# Editing a minibinder against NudL, one side chain at a time

NudL is a putative Nudix hydrolase from bacteria. The site considered here is built mostly from strands, with a few loops alongside, and mixes aromatic side chains with charged groups and exposed backbone. Facing it was a helical minibinder of 82 residues.

Target sequence: MTSPGETSARENNLSPYSASDLRRRAAGTLLPDVPDGIFEPDQRSSRGDHELNPETGADGARDQIDRPAAVLIPVVDREPEATVLFTQRTDHLPNHAGQISFPGGKIEESDAGPRAAALRETEEEIGLASSLISPLGFLDIYQTGTGFRIAPMLGIVSAGFTLQPDPTEVADVFEVPLRFLMTVENHHKHSLFWRGRDRLYYAIPYGDRYIWGATAGIIRVLFERLYRKC

Starting binder sequence: SSKDIYDKIDPEIYEKLKRYMEALEENGEVTDEAVDYVRYLMEDEGLSLYQIMNKSYAVAKYNGYTPEFHAKFRGAVMRRVR

This is the structural model for those sequences.
């Protein structure tokens, strides 16, 4: 007997890695538009770089006030399966030079909240208009070992967009298949000696792109929340 | 004429990292020269850890090395850069 989910997926173009399937998986699961604790630096998130490095708080990150940030995880509605869009920052920036990440940045006082910040930063960095983005909600707040508390907003992007990357900040914009990112065998766990100790991190190598650190950690959270079988 | 990788990575950085990876493959250990060069890139040229990780991975991948080999190369170098 065919399960109800299998029949529905075929009839509604719900392949396991389509944007429509992602919307179904996210329904009732994601956090609201204003995740609790994003502005409360003394509340510890359950997700972050500390998951692989329980001693991270002892090396100075505990003494820093974590800065609230928001990113968009831009899931592009391509057929038959969705992709996720990433930016690569230019090599000459004072911060995060060469980093592969989601579009996003610090939440400013003028932003109405994390959703507004994610959308504003996305349009500023790559010219992707908010009218093409359908927000689905937030994953768990992600604490970095580098002083950020990130609110990751999941959003579906209509295909057919035209980007205008800001060349002073963004060297490249590229897409990775959602299926690839949600395939756990592509989540490599590696060690890096940094600041006097070995530190574990996730890496997701895709072609010549090395997606790692907090960005790979957020992809891991997405996998665990929406795609991992219990 | 020029390699596709030169559009992504400074040719001098590419050729030196390639040479150092070949030495690791052949000898089982990173050379002092590899460590000195990466230290130079970070301390004198100001490259971030992210830039070192991503550039070294791209060099490794372009030359047919595995992510595990890249992690071995980069791990051995970074342990000694300090």
């Amino acid at each position: 007997m065919t399960s109800p989910g299998e029949t529905s997926a075929r009839e509604n173009n719900l392949s396991p890695y389509s944007a429509s399937d992602l919307r179904r998986r996210a329904a009732g699961t994601l956090l609201p538009d204003v995740p609790d604790g994003i502005f409360e630096p003394d509340q510890r998130s359950s997700r972050g770089d500390h998951e692989l490095n329980p001693e991270t708080g002892a090396d100075g990150a505990r003494d820093q006030i974590d800065r609230p940030a928001a990113v968009l995880i831009p899931v592009v509605d391509r057929e038959p399966e969705a992709t996720v869009l990433f930016t690569q920052r230019t090599d000459h920036l004072p911060n995060h030079a060469g980093q592969i990440s989601f579009p996003g940045g610090k939440i400013e006082e003028s932003d109405a909240g994390p959703r507004a910040a994610a959308l504003r930063e996305t349009e500023e960095e790559i010219g992707l208009a908010s009218s093409l983005i359908s927000p689905l909600g937030f994953l768990d707040i992600y604490q970095t070992g580098t002083g950020f508390r990130i609110a990751p907003m999941l959003g579906i992007v209509s295909a057919g967009f035209t980007l205008q990357p800001d060349p002073t900040e963004v060297a490249d914009v590229f897409e990775v298949p959602l299926r690839f990112l949600m395939t756990v065998e592509n989540h490599h766990k590696h060690s890096l000696f940094w600041r006097g100790r070995d530190r574990l991190y996730y890496a997701i190598p895709y072609g010549d792109r090395y997606i790692w650190g907090a960005t790979a950690g957020i992809i891991r959270v997405l996998f665990e929340r929406l795609y991992r079988k219990c | 004429s020029s390699k596709d990788i030169y559009d992504k990575i400074d040719p001098e950085i590419y050729e030196k990292l390639k040479r150092y990876m070949e030495a690791l493959e052949e000898n089982g250990e990173v050379t002092d020269e590899a460590v000195d060069y990466v230290r130079y890139l970070m301390e004198d040229e100001g490259l971030s850890l992210y830039q070192i990780m991503n550039k070294s991975y791209a060099v490794a991948k372009y030359n047919g090395y595995t992510p595990e080999f890249h992690a071995k190369f980069r791990g051995a170098v970074m342990r000694r850069v300090r």

All structures and outcomes here were computed, not measured, with each effect judged by comparing predicted interfaces. A script chose the edits and applied each to the current lead, meaning the best design up to that point.

## Trial 1: Y50K

Binder Y50, in helix 4, rested against target Q99 and W212. Replacing it with lysine seemed to hurt predicted binding badly, and the starting design remained the current lead. The variant could not be placed reliably on the target. A flexible, charged chain was probably a poor substitute for a flat ring beside W212.

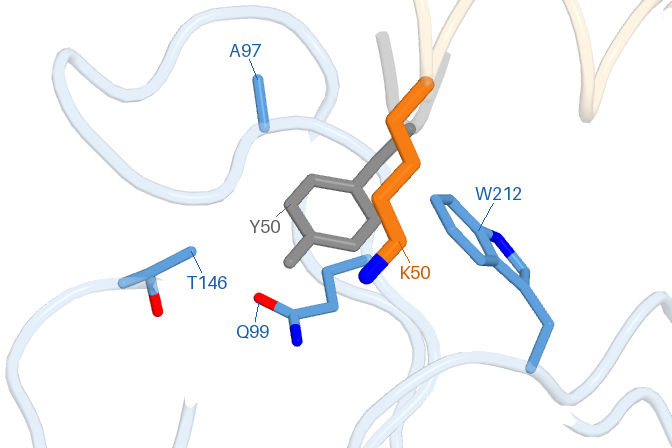
Y50K laid onto the earlier pose, with the old side chain gray, the new one orange and target residues, including Q99 and W212, blue. In every panel, a dashed line is a polar contact in that particular model; the text counts only contacts that most of the models share.

## Trial 2: R82Q

R82, in the loop that ends the binder, had no consistent partner on the target. With glutamine there, the predicted binding outlook was strongly positive, and the variant became the current lead. Q82 hydrogen-bonded to the backbone of target F193 and R195 and lay against W194, although binder S48 lost its hydrogen bond to target A97. The shorter, neutral amide apparently suited this exposed backbone.

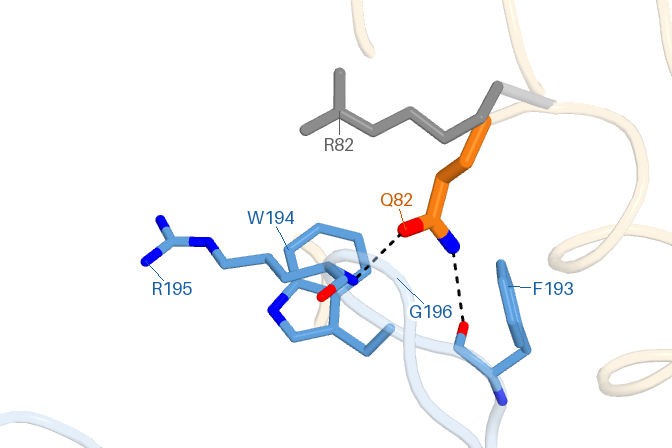
R82Q beside target F193, W194 and R195.

## Trial 3: Y50H

In the current lead, binder Y50 touched target Q99 and W212 and hydrogen-bonded to the backbone of I100. The computed verdict on histidine was a gain, and the edit was carried forward.

H50 gave up the I100 bond but kept the other contacts and added target G98. Among other shifts, binder S48 recovered its bond to target A97, while binder K55 lost its salt bridge to target D91. Taken with the lysine result, this suggests a preference for a flat ring, with a compact one fitting better.

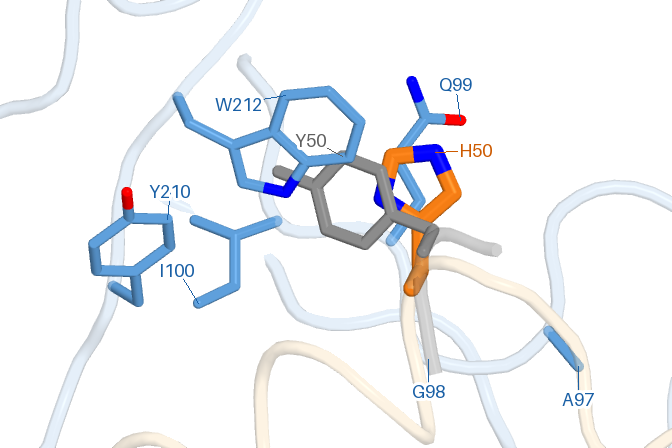
Y50H among target G98, Q99, I100 and W212.

## Trial 4: Q51R

Binder Q51, in helix 4, sat against target D91 and A97, hydrogen-bonding to the side chain and backbone of D91. With arginine, the modelled grip loosened sharply, and the edit was dropped. R51 formed a salt bridge with D91 but lost glutamine's hydrogen bonds and the A97 contact. Pairing opposite charges was apparently worth less than a well-placed amide.

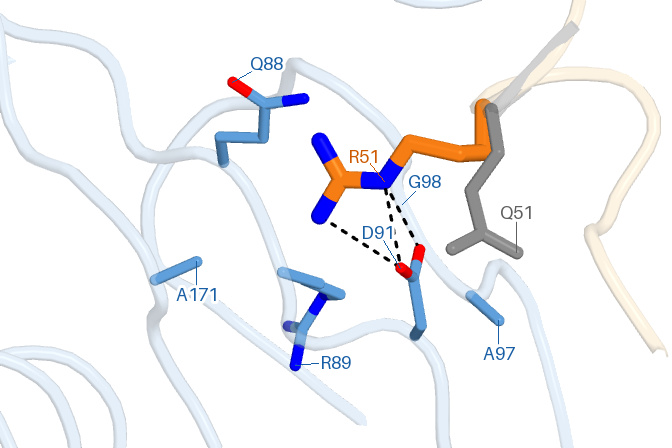
Q51R near target D91 and A97.

## Trial 5: Y57V

Binder Y57, also in helix 4, lay across target P205, D208, R209 and Y210 and hydrogen-bonded to the backbone of G207. The valine variant's predicted interaction lost a great deal of strength against the current lead, so tyrosine stayed. No dependable binding position emerged. Valine is short, has no polar group and is less comfortable in a helix, any of which may have mattered.

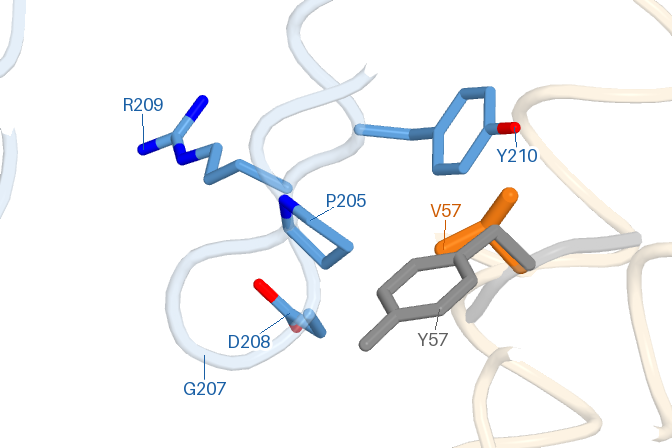
Y57V laid onto the earlier pose, with target P205, G207, D208, R209 and Y210.

## Trial 6: A71H

Binder A71, in helix 5, set its methyl group against target H190. Histidine appeared to do considerable harm to predicted binding and was not kept. H71 touched both H190 and S191, and binder Q82 picked up contacts with target W194 and R195. These contacts do not explain the loss, though the helix may need a small residue where it approaches the strand.

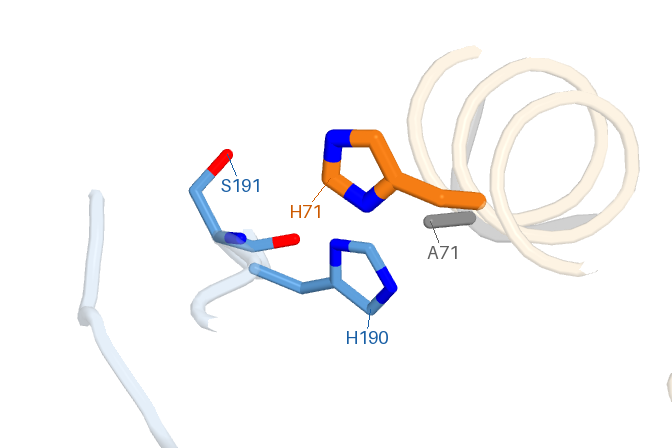
A71H facing target H190 and S191.

## Trial 7: E68I

Binder E68, early in helix 5, hydrogen-bonded to target H188. The computed outlook for isoleucine was strongly negative, leaving the current lead unchanged. The prediction gave no trustworthy arrangement of the complex, so there were no new contacts to read. A branched hydrocarbon probably suited this polar spot poorly.

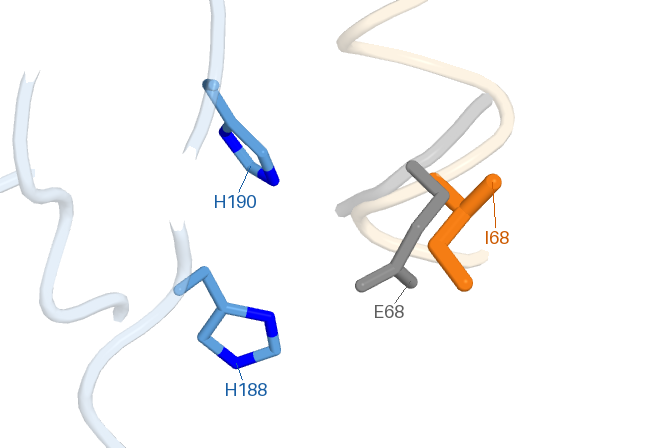
E68I laid onto the earlier pose, near target H188 and H190.

## Trial 8: E68H

The same binder glutamate, with its bond to target H188, was next changed to histidine. The predicted verdict was a heavy loss, and E68 stayed. H68 made no bond to H188 and only grazed target H190. Polarity alone was apparently not enough, which points to glutamate's charge or reach as the useful feature.

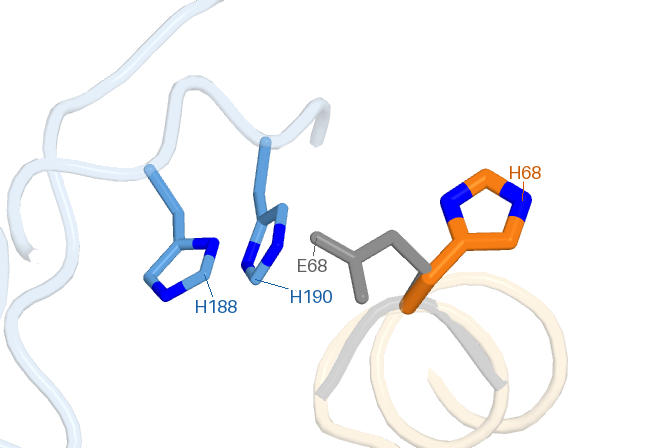
E68H with target H188 and H190.

## Trial 9: Q82R

In the current lead, binder Q82 leaned on target F193 and hydrogen-bonded to its backbone. Restoring the original arginine loosened the modelled grip, so glutamine was retained. R82 merely brushed F193. This agreed with trial 2 and again suggested that the amide settles against this stretch of target more readily than arginine does.

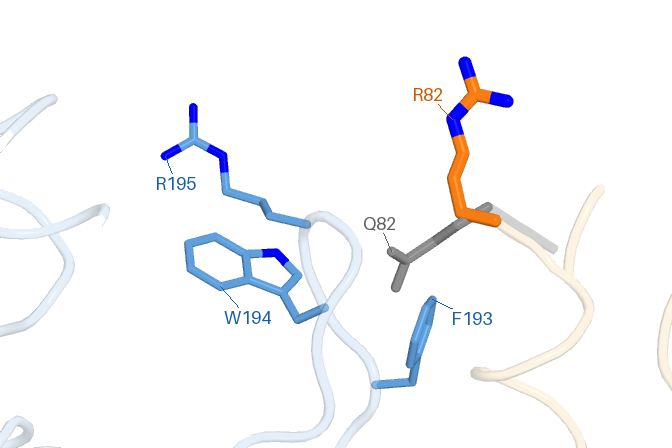
Q82R beside target F193, W194 and R195.

## Trial 10: P67V

Binder P67, in helix 5, nestled against target H188 and P205. The valine variant's predicted interaction kept about the strength of the current lead, which stayed in place. V67 touched the same residues, so another small nonpolar side chain seemed able to do the job. Binder E68 lost its bond to target H188, and binder R74 its packing against target Y201, at little apparent cost. The value of E68 may therefore go beyond that hydrogen bond.

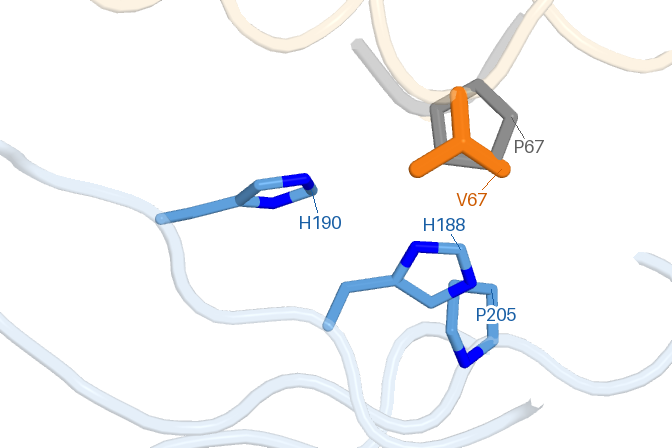
P67V against target H188 and P205.

## Trial 11: K61W

Binder K61, in helix 4, touched the target loop at G207 and D208. Tryptophan looked very damaging to predicted binding and was discarded. W61 lay against target D208, R209 and Y210, but the binder as a whole sat differently. The bulky ring may not have fitted beside the loop in the earlier arrangement.

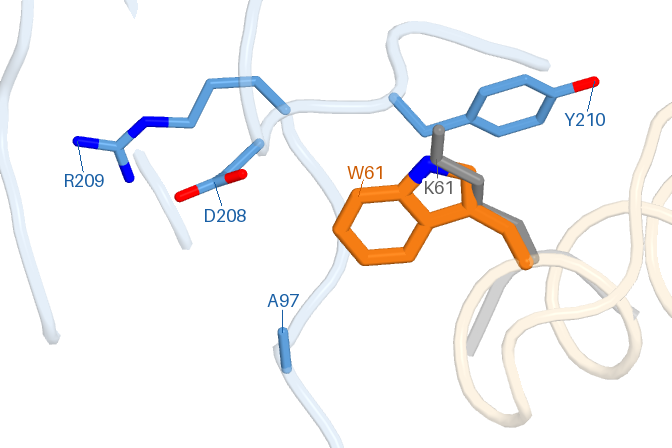
K61W with the old binder laid onto the new pose, near target D208, R209 and Y210.

## Trial 12: P67Q

Binder P67, still against target H188 and P205, was this time changed to glutamine. The predicted outlook was much worse, and proline stayed.

Q67 kept proline's contacts and added hydrogen bonds to target H188 and H190, while binder M53, K55 and R74 also gained contacts. Binder E68 lost its bond to H188, but valine had caused that too without penalty. The contacts thus leave the result unexplained. Possibly a longer, polar side chain is costly to bury here.

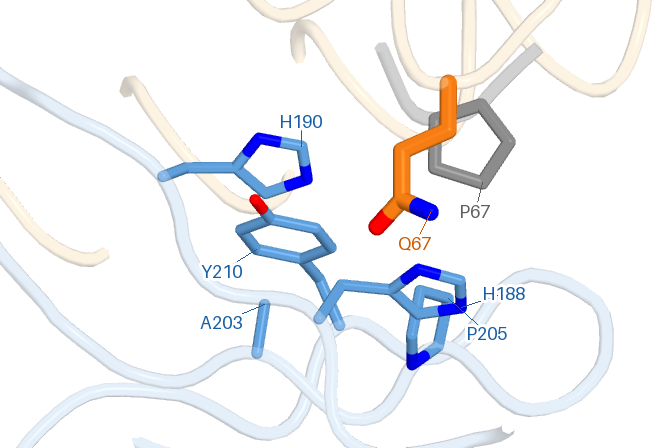
P67Q among target H188, H190 and P205.

## Trial 13: R74I

Binder R74, in helix 5, hydrogen-bonded to the backbone of target S191 and to Y201, whose side it also lay against. The computed verdict on isoleucine was a gain, and this variant became the current lead.

I74 made only glancing contact with target L192 and Y201, and binder Y57 lost its bond to target G207, so the contacts do not account for the improvement. One possibility is that arginine's bonds never repaid the cost of drawing its charge out of water beside nonpolar residues.

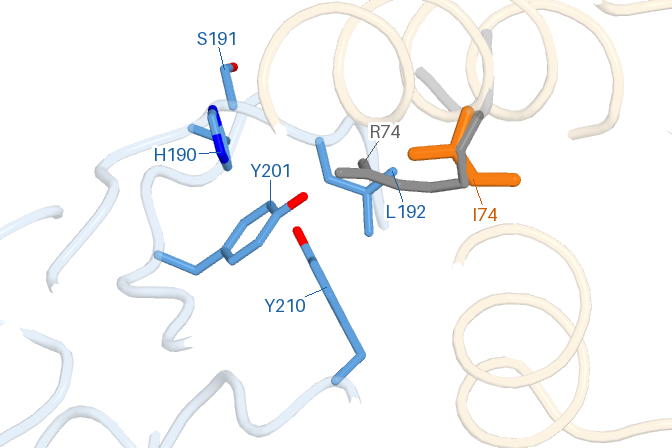
R74I near target S191, L192 and Y201.

## Trial 14: Y57N

Binder Y57 still covered target P205, D208, R209 and Y210. With asparagine, the modelled grip neither tightened nor loosened appreciably, and the current lead kept its tyrosine. N57 touched Y210 and hydrogen-bonded to the backbone of D208, while binder H50 gained a bond to target W212. A polar bond may have offset the lost packing, an option valine lacked, although valine was tried on an earlier design.

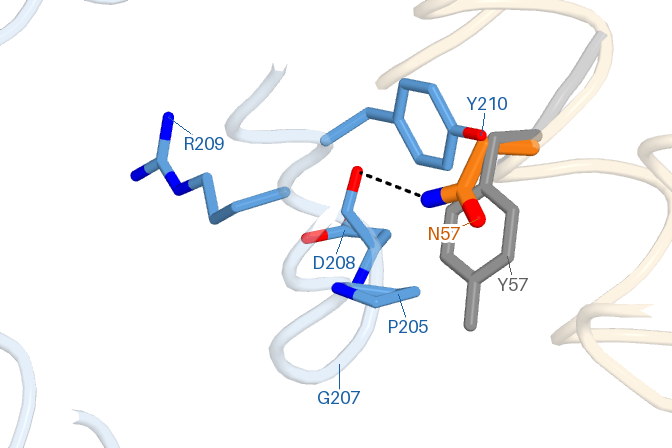
Y57N beside target P205, D208, R209 and Y210.

## Trial 15: L49I

Binder L49, in helix 4, sat in a hydrophobic patch formed by target L192, W194 and W212. The isoleucine variant's predicted interaction was about as strong as the current lead's, and the edit was not adopted. I49 reached the same residues, suggesting that the patch accepts either branching pattern at this size.

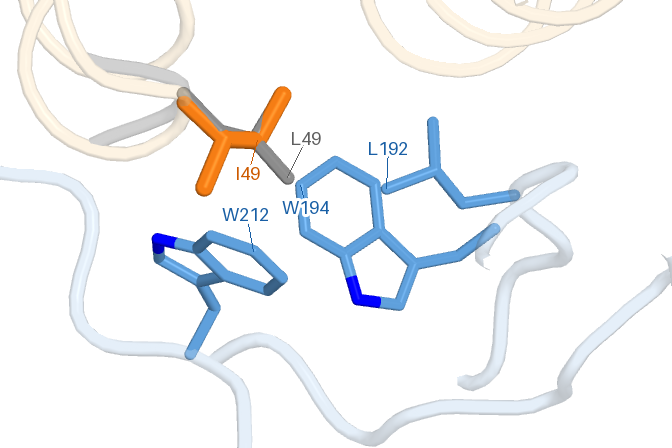
L49I against target L192, W194 and W212.

## The final design: Y50H/R74I/R82Q

The best design overall carried Y50H/R74I/R82Q. It ranked far above the start in predicted binding, and its interface was modelled with confidence.

Final binder sequence: SSKDIYDKIDPEIYEKLKRYMEALEENGEVTDEAVDYVRYLMEDEGLSLHQIMNKSYAVAKYNGYTPEFHAKFIGAVMRRVQ

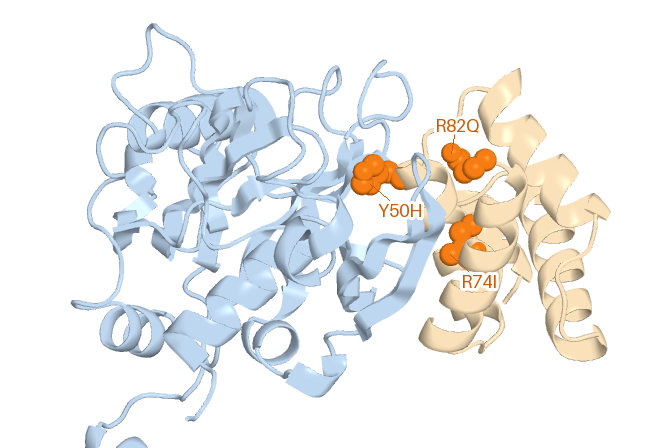
The whole final complex, with the target pale blue, the binder pale orange and the Y50H/R74I/R82Q side chains as orange spheres.

## What NudL wants from a binder

The predictions favor an interface carried by binder helices 4 and 5. At its center, leucine or isoleucine at binder position 49 meets target L192, W194 and W212. Binder M53 and M78 add nonpolar packing, and binder K8 and R79 form salt bridges with target D208 and D198, though none of these was edited.

Along helix 4, the predictions favor a ring at 50, preferably histidine, and glutamine at 51 to bond with target D91. Position 57 takes either tyrosine's broad packing or asparagine's backbone bond. Along helix 5, they favor proline or valine at 67, glutamate at 68, a small alanine at 71 and isoleucine over arginine at 74. At 82, a neutral glutamine suits target F193 and W194.

The predictions argue against lysine at 50, arginine at 51 or 82, valine at 57, tryptophan at 61, glutamine at 67, isoleucine or histidine at 68, and histidine at 71. Several of those edits made new contacts and still ranked far lower, so a side chain's fit appears to be a better guide here than how much it touches.